The site on this YdhG-like domain-containing protein from Faecalicatena contorta poses a mixed chemical problem. Aromatic rings and methionines lie among lysines and arginines, so a binder has to cover greasy surface without stranding charged groups away from water. All structures and outcomes here are model predictions, and experiments might show different binding effects.

Target sequence: MWKCPRCGREFKNTNQDHYCGEINTIDEYIANQPAEVQPLLQSVRETIHAAAPDAAEKISWQMPTFWQGENIVHFAAFKKHIGLFPGGEAVGVFADRLEGYKTSKGTIQFPLEKPIDHNMIADIVRWRVEQAKGGKSTFSEPVKRERYAMPDFMAAALDKTNLWESYRARPPYQQNDYIGWITRGRQEETRQKRLVQMLEELQAGDAYMGMAYNAKGRE

Starting design, an 89-residue minibinder: MVRFSKEDGKYYALATAMRKNKKTGKITKSKEKELFLGDKEDAREFIKNAPDPYMILILMLADKDEDYEFFEDDLKIEFSPNFTLEDLN

This is the structural model for those sequences.
């Protein structure tokens, strides 16, 4: 057992890489970065603030974050780029302007070796603010849980294993979230592994997504 | 592997991934890294809306370890025993 001398948190392993709780503001985050990147981070922060003047600053996902009723955007310094995280809809909307940039679902990489395109950042942030005002944002969780349709492959698996009764006995949030979790697997192998895990948990009746859950007491 | 934990209303993820040394081709497991997610809403959003937790975690892991190629297929989400999905809903 090791106790961190800075934060007092206890871990099994000595010198466990952990969040020590000493970075709580964007100011503190920037001050903890290499000195040569700090002015760039400050300029990106200012660009986002100007585009979202009513947004609040906070730290989420271990990154500088702007919040206005929901998270609008995160940003962070990496060794070779600035990462912007405006959500997958924003990346899709701006795809034509993002040609030549490294992107993924919800992420954009701005190389440090190139001038930062502040106009693009500002446009993305303004678009996100307008999306959030309109109530169309999928970036933050809405008041209501997203509902997923039962896919044919999952229905077929429940038929084959005769586990429909066990599945329907689960609380509605578990039924829905199993679907969401399995279908978000990007590779077929991942989707199949998650499907198998669900079927095993339904059969045993003592877990939900790896967590203890007594389904037998509620059937 | 990604594990979530809750401590005094603060949510964290622990992540590891399989990585390949670019020079030798040897495959090893990365060191475990803890990420601060934020409050309950932040943790839920991370699981739901970020592009598969793989991409953010891969970026953070790879940024510290340029000599390695990371395999996103070996990154899984698992919850700690003291944490339930109801804490996210």
């Amino acid at each position: 057992m090791w106790k961190c001398p800075r934060c007092g948190r206890e871990f099994k392993n000595t010198n466990q890489d952990h969040y020590c709780g000493e970075i709580n503001t964007i100011d503190e985050y920037i001050a903890n970065q290499p000195a040569e990147v700090q002015p760039l981070l400050q300029s990106v922060r200012e660009t986002i603030h100007a585009a979202a003047p009513d947004a609040a600053e906070k730290i989420s996902w271990q990154m500088p974050t702007f919040w206005q009723g929901e998270n609008i955007v995160h940003f962070a310094a990496f060794k070779k780029h600035i990462g912007l995280f405006p959500g997958g809809e924003a990346v899709g909307v701006f795809a034509d302007r993002l040609e030549g940039y490294k992107t993924s679902k919800g992420t954009i990489q701005f190389p440090l070796e190139k001038p930062i395109d502040h106009n693009m950042i500002a446009d993305i942030v303004r678009w996100r603010v307008e999306q959030a005002k309109g109530g169309k944002s999928t970036f933050s969780e809405p008041v209501k849980r997203e509902r997923y349709a039962m896919p044919d492959f999952m229905a077929a698996a429940l038929d084959k294993t005769n586990l429909w009764e066990s599945y329907r006995a689960r609380p509605p949030y578990q039924q829905n979230d199993y679907i969401g979790w399995i279908t978000r697997g990007r590779q077929e192998e991942t989707r199949q592994k998650r499907l198998v895990q669900m079927l095993e948990e339904l059969q045993a009746g003592d877990a939900y997504m790896g967590m203890a859950y007594n389904a037998k007491g509620r059937e | 592997m990604v594990r979530f934990s809750k401590e005094d209303g603060k949510y964290y993820a622990l992540a590891t991934a399989m990585r390949k040394n670019k020079k030798t081709g040897k495959i090893t497991k990365s060191k475990e890294k803890e990420l601060f997610l934020g409050d309950k809403e932040d943790a839920r959003e991370f699981i739901k809306n970020a592009p598969d937790p793989y991409m953010i975690l891969i970026l953070m892991l790879a940024d510290k370890d340029e000599d390695y190629e990371f395999f996103e297929d070996d990154l899984k989400i698992e919850f700690s025993p003291n944490f339930t999905l109801e804490d996210l809903n």

At the outset, the binder's third strand pairs with the target's backbone at Trp61 and Gln62, and its first two helices flank that tryptophan. Every swap is in the binder, and each candidate is built on and compared with the best design so far.

## Candidate 1

Glu45→Arg/Phe83→Leu/Leu85→Asn is predicted to be very harmful, and the starting design stays. Glu45, in the binder's first helix, lies against target Trp61 and Phe139 and hydrogen-bonds to Asn71. In a binder loop, Leu85 touches target Tyr208, while Phe83 has no lasting partner. The variant cannot be placed reliably, so charge reversal and lost hydrophobic bulk are both only possible causes.

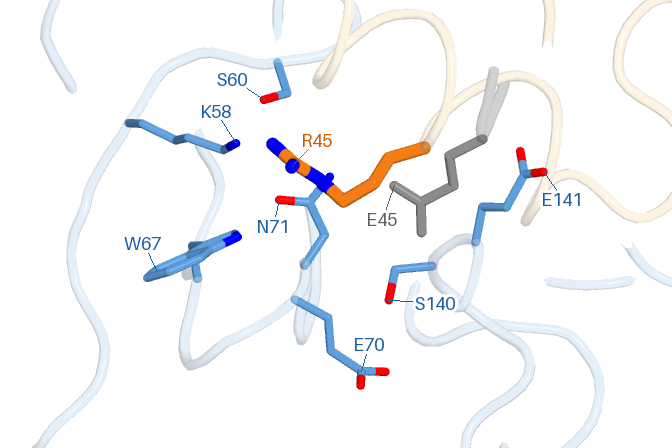
Glu45→Arg laid onto the earlier pose near target Lys58, Glu70 and Asn71, with the old side chain gray, the new one orange and target residues blue. Throughout, dashed lines are the polar contacts of just the one model drawn; the description keeps to bonds found in a majority of the models.

## Candidate 2

Phe36→Glu/Glu45→Gln comes out ahead in the prediction and becomes the best design so far. Strand position 36 trades contact with target Tyr19 for contact with Gln62 and keeps its backbone hydrogen bonds, which need no aromatic ring. Gln45 retains target Phe139 but leaves Trp61 and Asn71. A neutral amide may suit these aromatic surroundings better than a carboxylate, though the binder also shifts and neither swap is isolated.

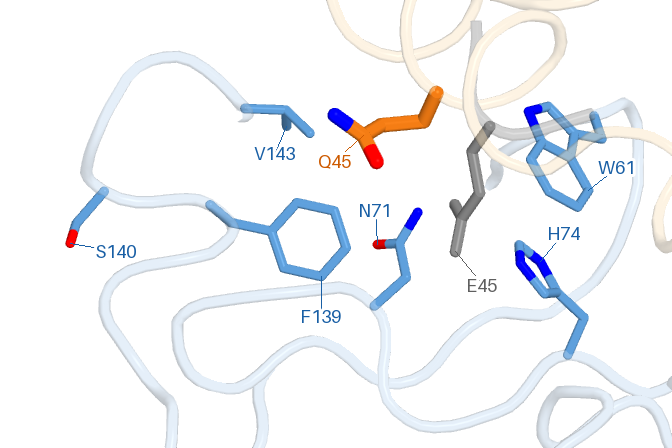
Glu45→Gln, with target Trp61, Asn71 and Phe139.

## Candidate 3

With Asp42→Tyr/Asn89→Val, the binder is predicted to bind far more weakly, and the pair is dropped. Asp42, in the first helix, forms a salt bridge with target Lys58 and hydrogen-bonds to Ser60 and, through its backbone, Trp61. Terminal Asn89 has no regular partner. No dependable complex emerges, plausibly because a bulky, neutral tyrosine cannot replace a compact charge.

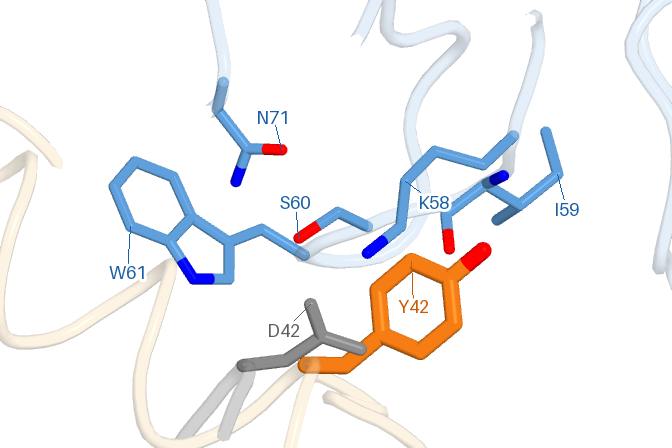
Asp42→Tyr laid onto the earlier pose, with target Lys58, Ser60 and Trp61.

## Candidate 4

Asp52→Met/Leu59→Glu is expected to help, and both second-helix swaps are carried forward. Asp52 touched target Lys105 and hydrogen-bonded to the Gly88 backbone, whereas methionine settles against Trp61, Phe85 and Gly106. Glu59 keeps the leucine's contacts with target Phe78, Phe85 and Gln109, loses Thr107 and adds a hydrogen bond to His81. The pose adjusts, and the gain may reflect both a flexible nonpolar chain among rings and a polar tip reaching histidine.

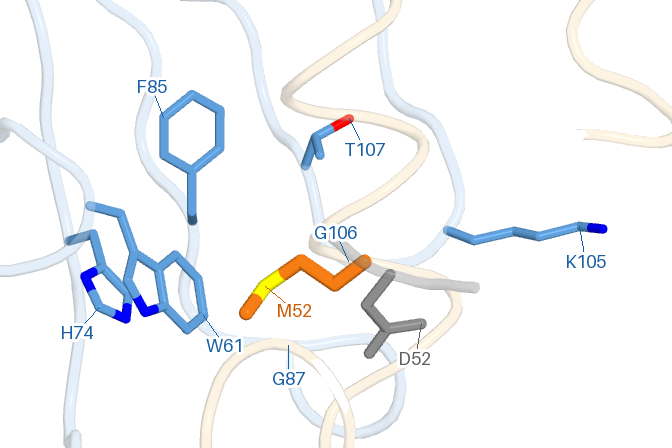
Asp52→Met, with target Trp61, Phe85 and Gly106.

## Candidate 5

Tyr12→Leu/Ile56→Ser falls far behind in the prediction and is discarded. On the binder's first strand, Leu12 only grazes target Arg9, where tyrosine rested against it. In the second helix, Ile56 bridged target Trp61 and Phe85, but serine reaches only Phe85. The binder moves, and its Glu59 stops resting on target His81. Putting a small polar group in an aromatic patch is a likely cost, although losing the ring at 12 may contribute.

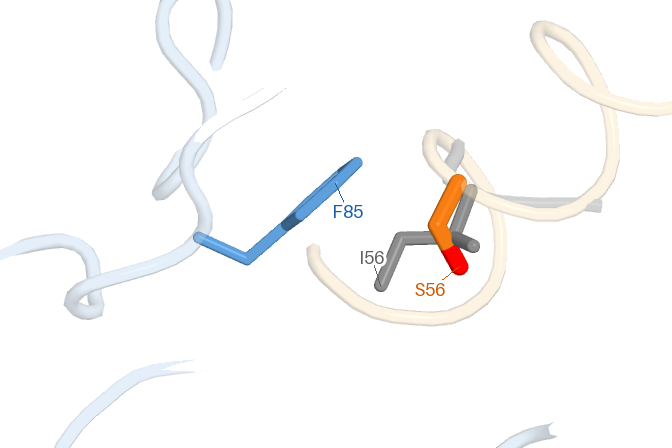
Ile56→Ser beside target Phe85, with the old binder laid onto the new pose.

## Candidate 6

Leu37→His/Phe46→Val is inferior by the score, so neither swap stays. Leu37 held target Trp61 through both backbone pairing and nonpolar contact. Histidine gives these up for Tyr19 and Arg9, hydrogen-bonding to the latter. Val46, in the first helix, still touches target Trp61 with a smaller side chain, while binder Leu35 loses Trp61 and Gln62 as the pose changes. The new hydrogen bond apparently cannot compensate for the disturbed strand and reduced bulk.

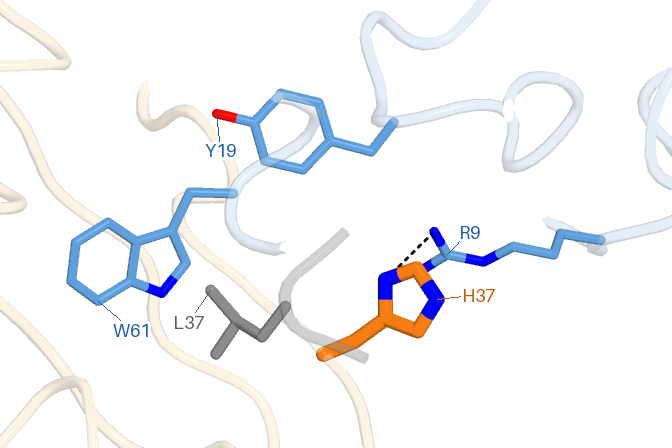
Leu37→His, with target Arg9, Tyr19 and Trp61.

## Candidate 7

Glu7→Lys/Tyr12→Phe is predicted to be harmless but brings no gain, so it is not kept. Binder loop residue Glu7 loses its salt bridge with target Arg9, and Phe12 no longer holds steadily against that arginine. These contacts seem dispensable here, perhaps because exposed ion pairs compete with water.

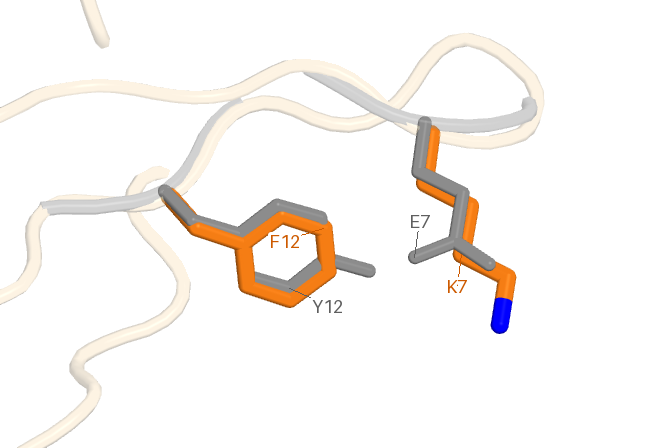
Glu7→Lys/Tyr12→Phe, with the old binder laid onto the new pose and no target residue near enough to draw.

## Candidate 8

Glu41→Ile/Met55→Leu comes out about level in the prediction, leaving the best design so far unchanged. In the first helix, isoleucine reaches target Trp67 and Phe139, where glutamate had no steady partner. In the second, leucine keeps target Lys105 but loses Ser104. Binder Leu37 also slips off target Trp61, so gains and losses may cancel.

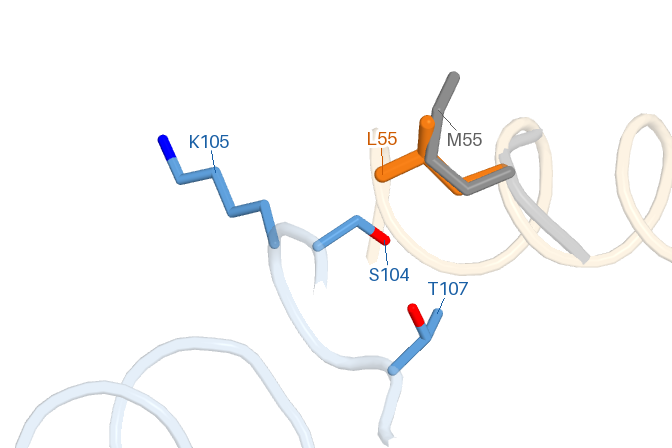
Met55→Leu near target Ser104 and Lys105, with the old binder laid onto the new pose.

## Candidate 9

The Tyr12→Phe/Pro53→Ala/Lys64→Glu variant is predicted to bind more tightly and takes over as the best design so far. Phe12 rests on target Arg9, as tyrosine did. In the second helix, position 53 leaves target Trp61 and merely brushes Met211, and position 64 loses its salt bridge with target Asp17.

Those losses do not explain the gain, but the shifted pose might. Binder Phe46 and Tyr54 now meet target Met211, and Tyr54 hydrogen-bonds to the Met209 backbone. Removing proline may let the helix settle differently, though no variant tests that alone.

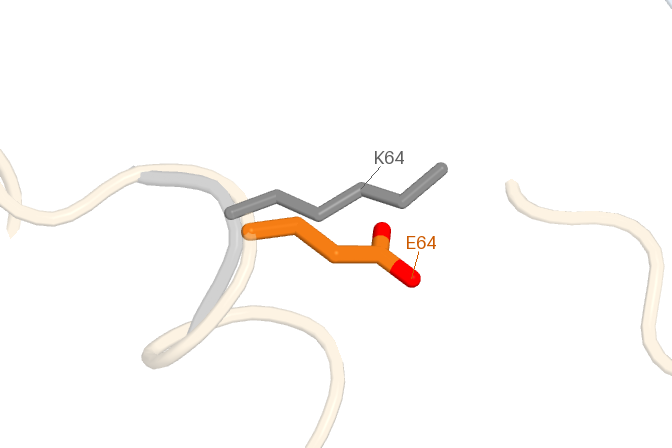
Lys64→Glu, with the old binder laid onto the new pose and no target residue within drawing range.

## Candidate 10

Asp42→Arg/Asp63→Met/Glu86→Asn is expected to hurt badly and is set aside. Arginine puts a positive charge where aspartate paired with target Lys58. Asp63, in the second helix, lay against target Phe78 and Lys79 and hydrogen-bonded with Lys79, including its backbone. Loop residue Glu86 had no consistent contact. The variant finds no reliable pose, and removing acids beside both lysines is a plausible reason.

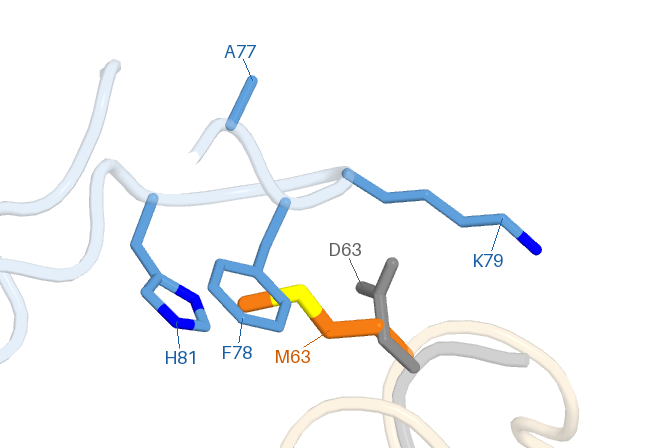
Asp63→Met laid onto the earlier pose, with target Phe78, Lys79 and His81.

## Candidate 11

Met60→Phe/Glu66→Ile/Phe83→Tyr is far inferior by the score and goes no further. Phe60, in the second helix, touches target Met63 and Phe78 just as methionine did. In the binder's loops, Ile66 loses a faint contact with target Lys79 and Lys80, and position 83 remains unengaged. The binder shifts, breaking the Phe46 contact with target Met211 and the Tyr54 bond to Met209. A rigid ring may fit worse than methionine, but the contacts do not single out a cause.

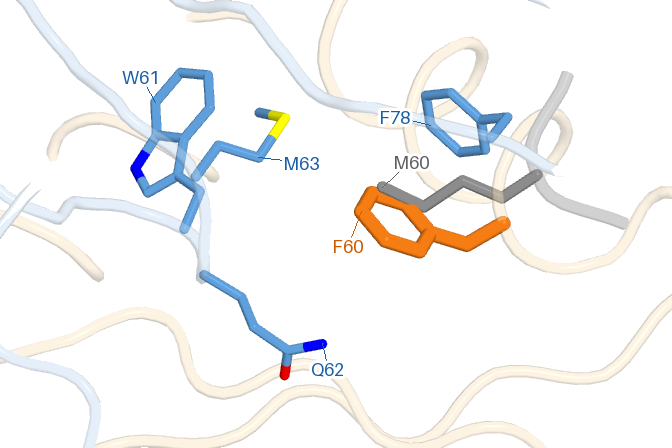
Met60→Phe, with target Met63 and Phe78.

## Candidate 12

Glu34→Gln/Asp42→Glu is predicted to be harmful and is not adopted. On the third strand, Gln34 loses the salt bridge to target Arg9 and the hydrogen bond to the Tyr19 backbone, and just skims Gln62. Glu42 preserves the aspartate's bonds and adds one to target Asn71, yet the pose moves and binder Phe46 leaves target Met211. Either the missing charge or the longer acid could be responsible.

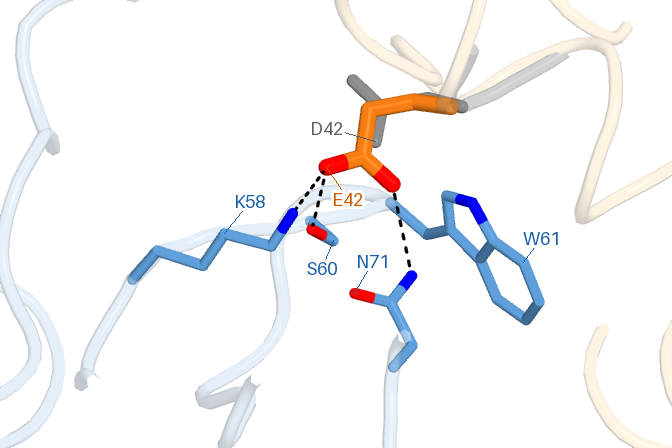
Asp42→Glu near target Lys58, Ser60 and Asn71, with the old binder laid onto the new pose.

## Candidate 13

For Glu36→Gly/Leu37→Asn/Phe83→Trp, the prediction is much weaker binding, and the swaps are rejected. Gly36 loses the backbone bonds to target Gln62, while Asn37 keeps its backbone bond to Trp61 but no longer covers the ring. Trp83 finds no steady partner. Binder Met52 also leaves target Trp61 as the pose shifts. Glycine's flexibility and asparagine's polarity probably loosen the paired strand.

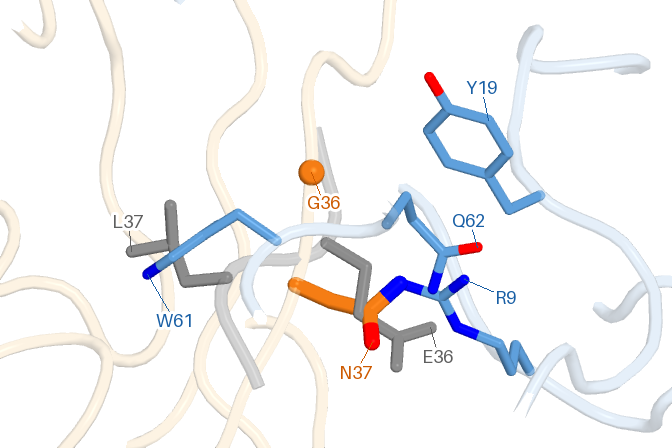
Glu36→Gly/Leu37→Asn near target Tyr19, Trp61 and Gln62, with the old binder laid onto the new pose.

## Candidate 14

Glu41→Lys/Glu66→Asn comes out behind in the prediction and is not retained. Only marginal contacts vanish, with target Trp67 at position 41 and target Lys79 and Lys80 at 66, and hydrogen bonds even appear elsewhere. The contacts explain little, but a less negative binder may be less attracted to this lysine-rich site.

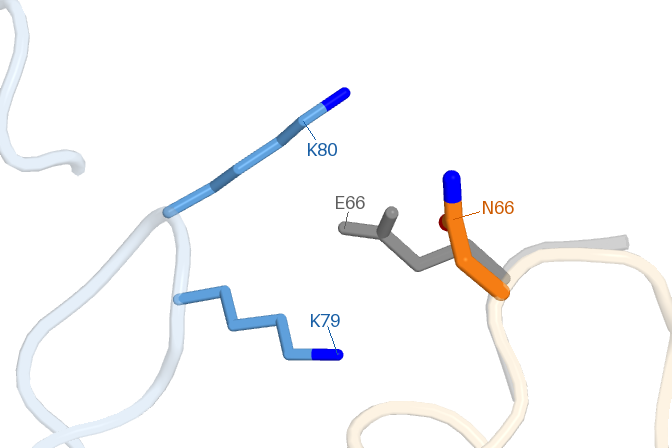
Glu66→Asn, with target Lys79 and Lys80.

## Candidate 15

Met1→Lys/Phe46→Ile is expected to hurt, and the best design so far stands. At the binder's terminus, Lys1 loses a glancing contact with target Gln16. Ile46 still meets target Trp61 but not Met211, suggesting that phenylalanine's reach matters.

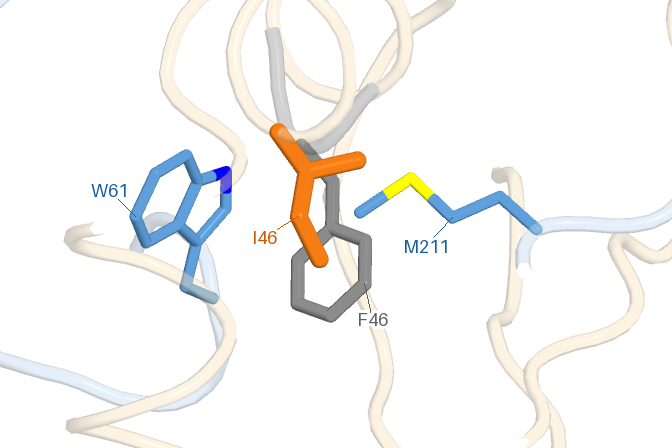
Phe46→Ile, with target Trp61 and Met211.

## The resulting design

Candidate 9 is the overall best, with a confidently modelled interface and much stronger predicted binding than the start. It carries Tyr12→Phe/Phe36→Glu/Glu45→Gln/Asp52→Met/Pro53→Ala/Leu59→Glu/Lys64→Glu.

Final sequence: MVRFSKEDGKYFALATAMRKNKKTGKITKSKEKELELGDKEDARQFIKNAPMAYMILIEMLADEDEDYEFFEDDLKIEFSPNFTLEDLN

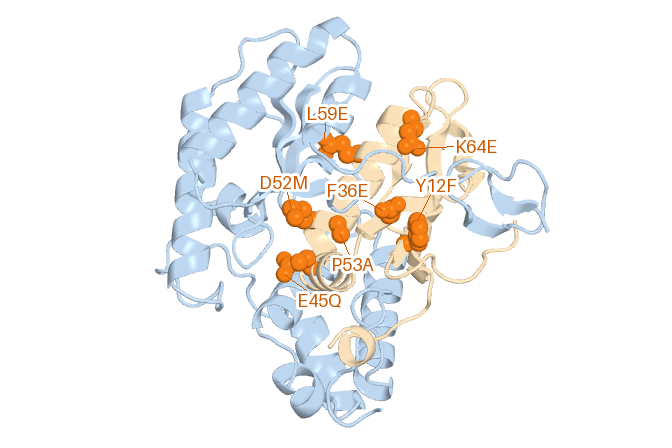
The whole final complex, with the target pale blue, the binder pale orange and side chains that differ from the start as orange spheres.

## What this target wants

Because the swaps came in groups, preferences at single positions are inferences. The predictions favor a binder strand paired with target Trp61 and Gln62 through positions 36 and 37, and nonpolar side chains around Trp61 and Phe85, supplied by binder Leu37, Phe46, Met52 and Ile56. They also favor binder Phe46 and Tyr54 reaching target Met211, and a flexible Met60 against target Met63 and Phe78.

Around this core, they favor acids with specific partners: binder Asp42 with target Lys58 and Ser60, Glu34 with Arg9, Glu59 with His81, and Asp63 with Lys79. Neutral glutamine suits binder position 45, while 7, 12 and 55 tolerate some change. The predictions argue against glycine in the paired strand, small or polar replacements at 37, 46 and 56, a bulky or positive residue at 42, and stripping negative charge from beside the target's lysines.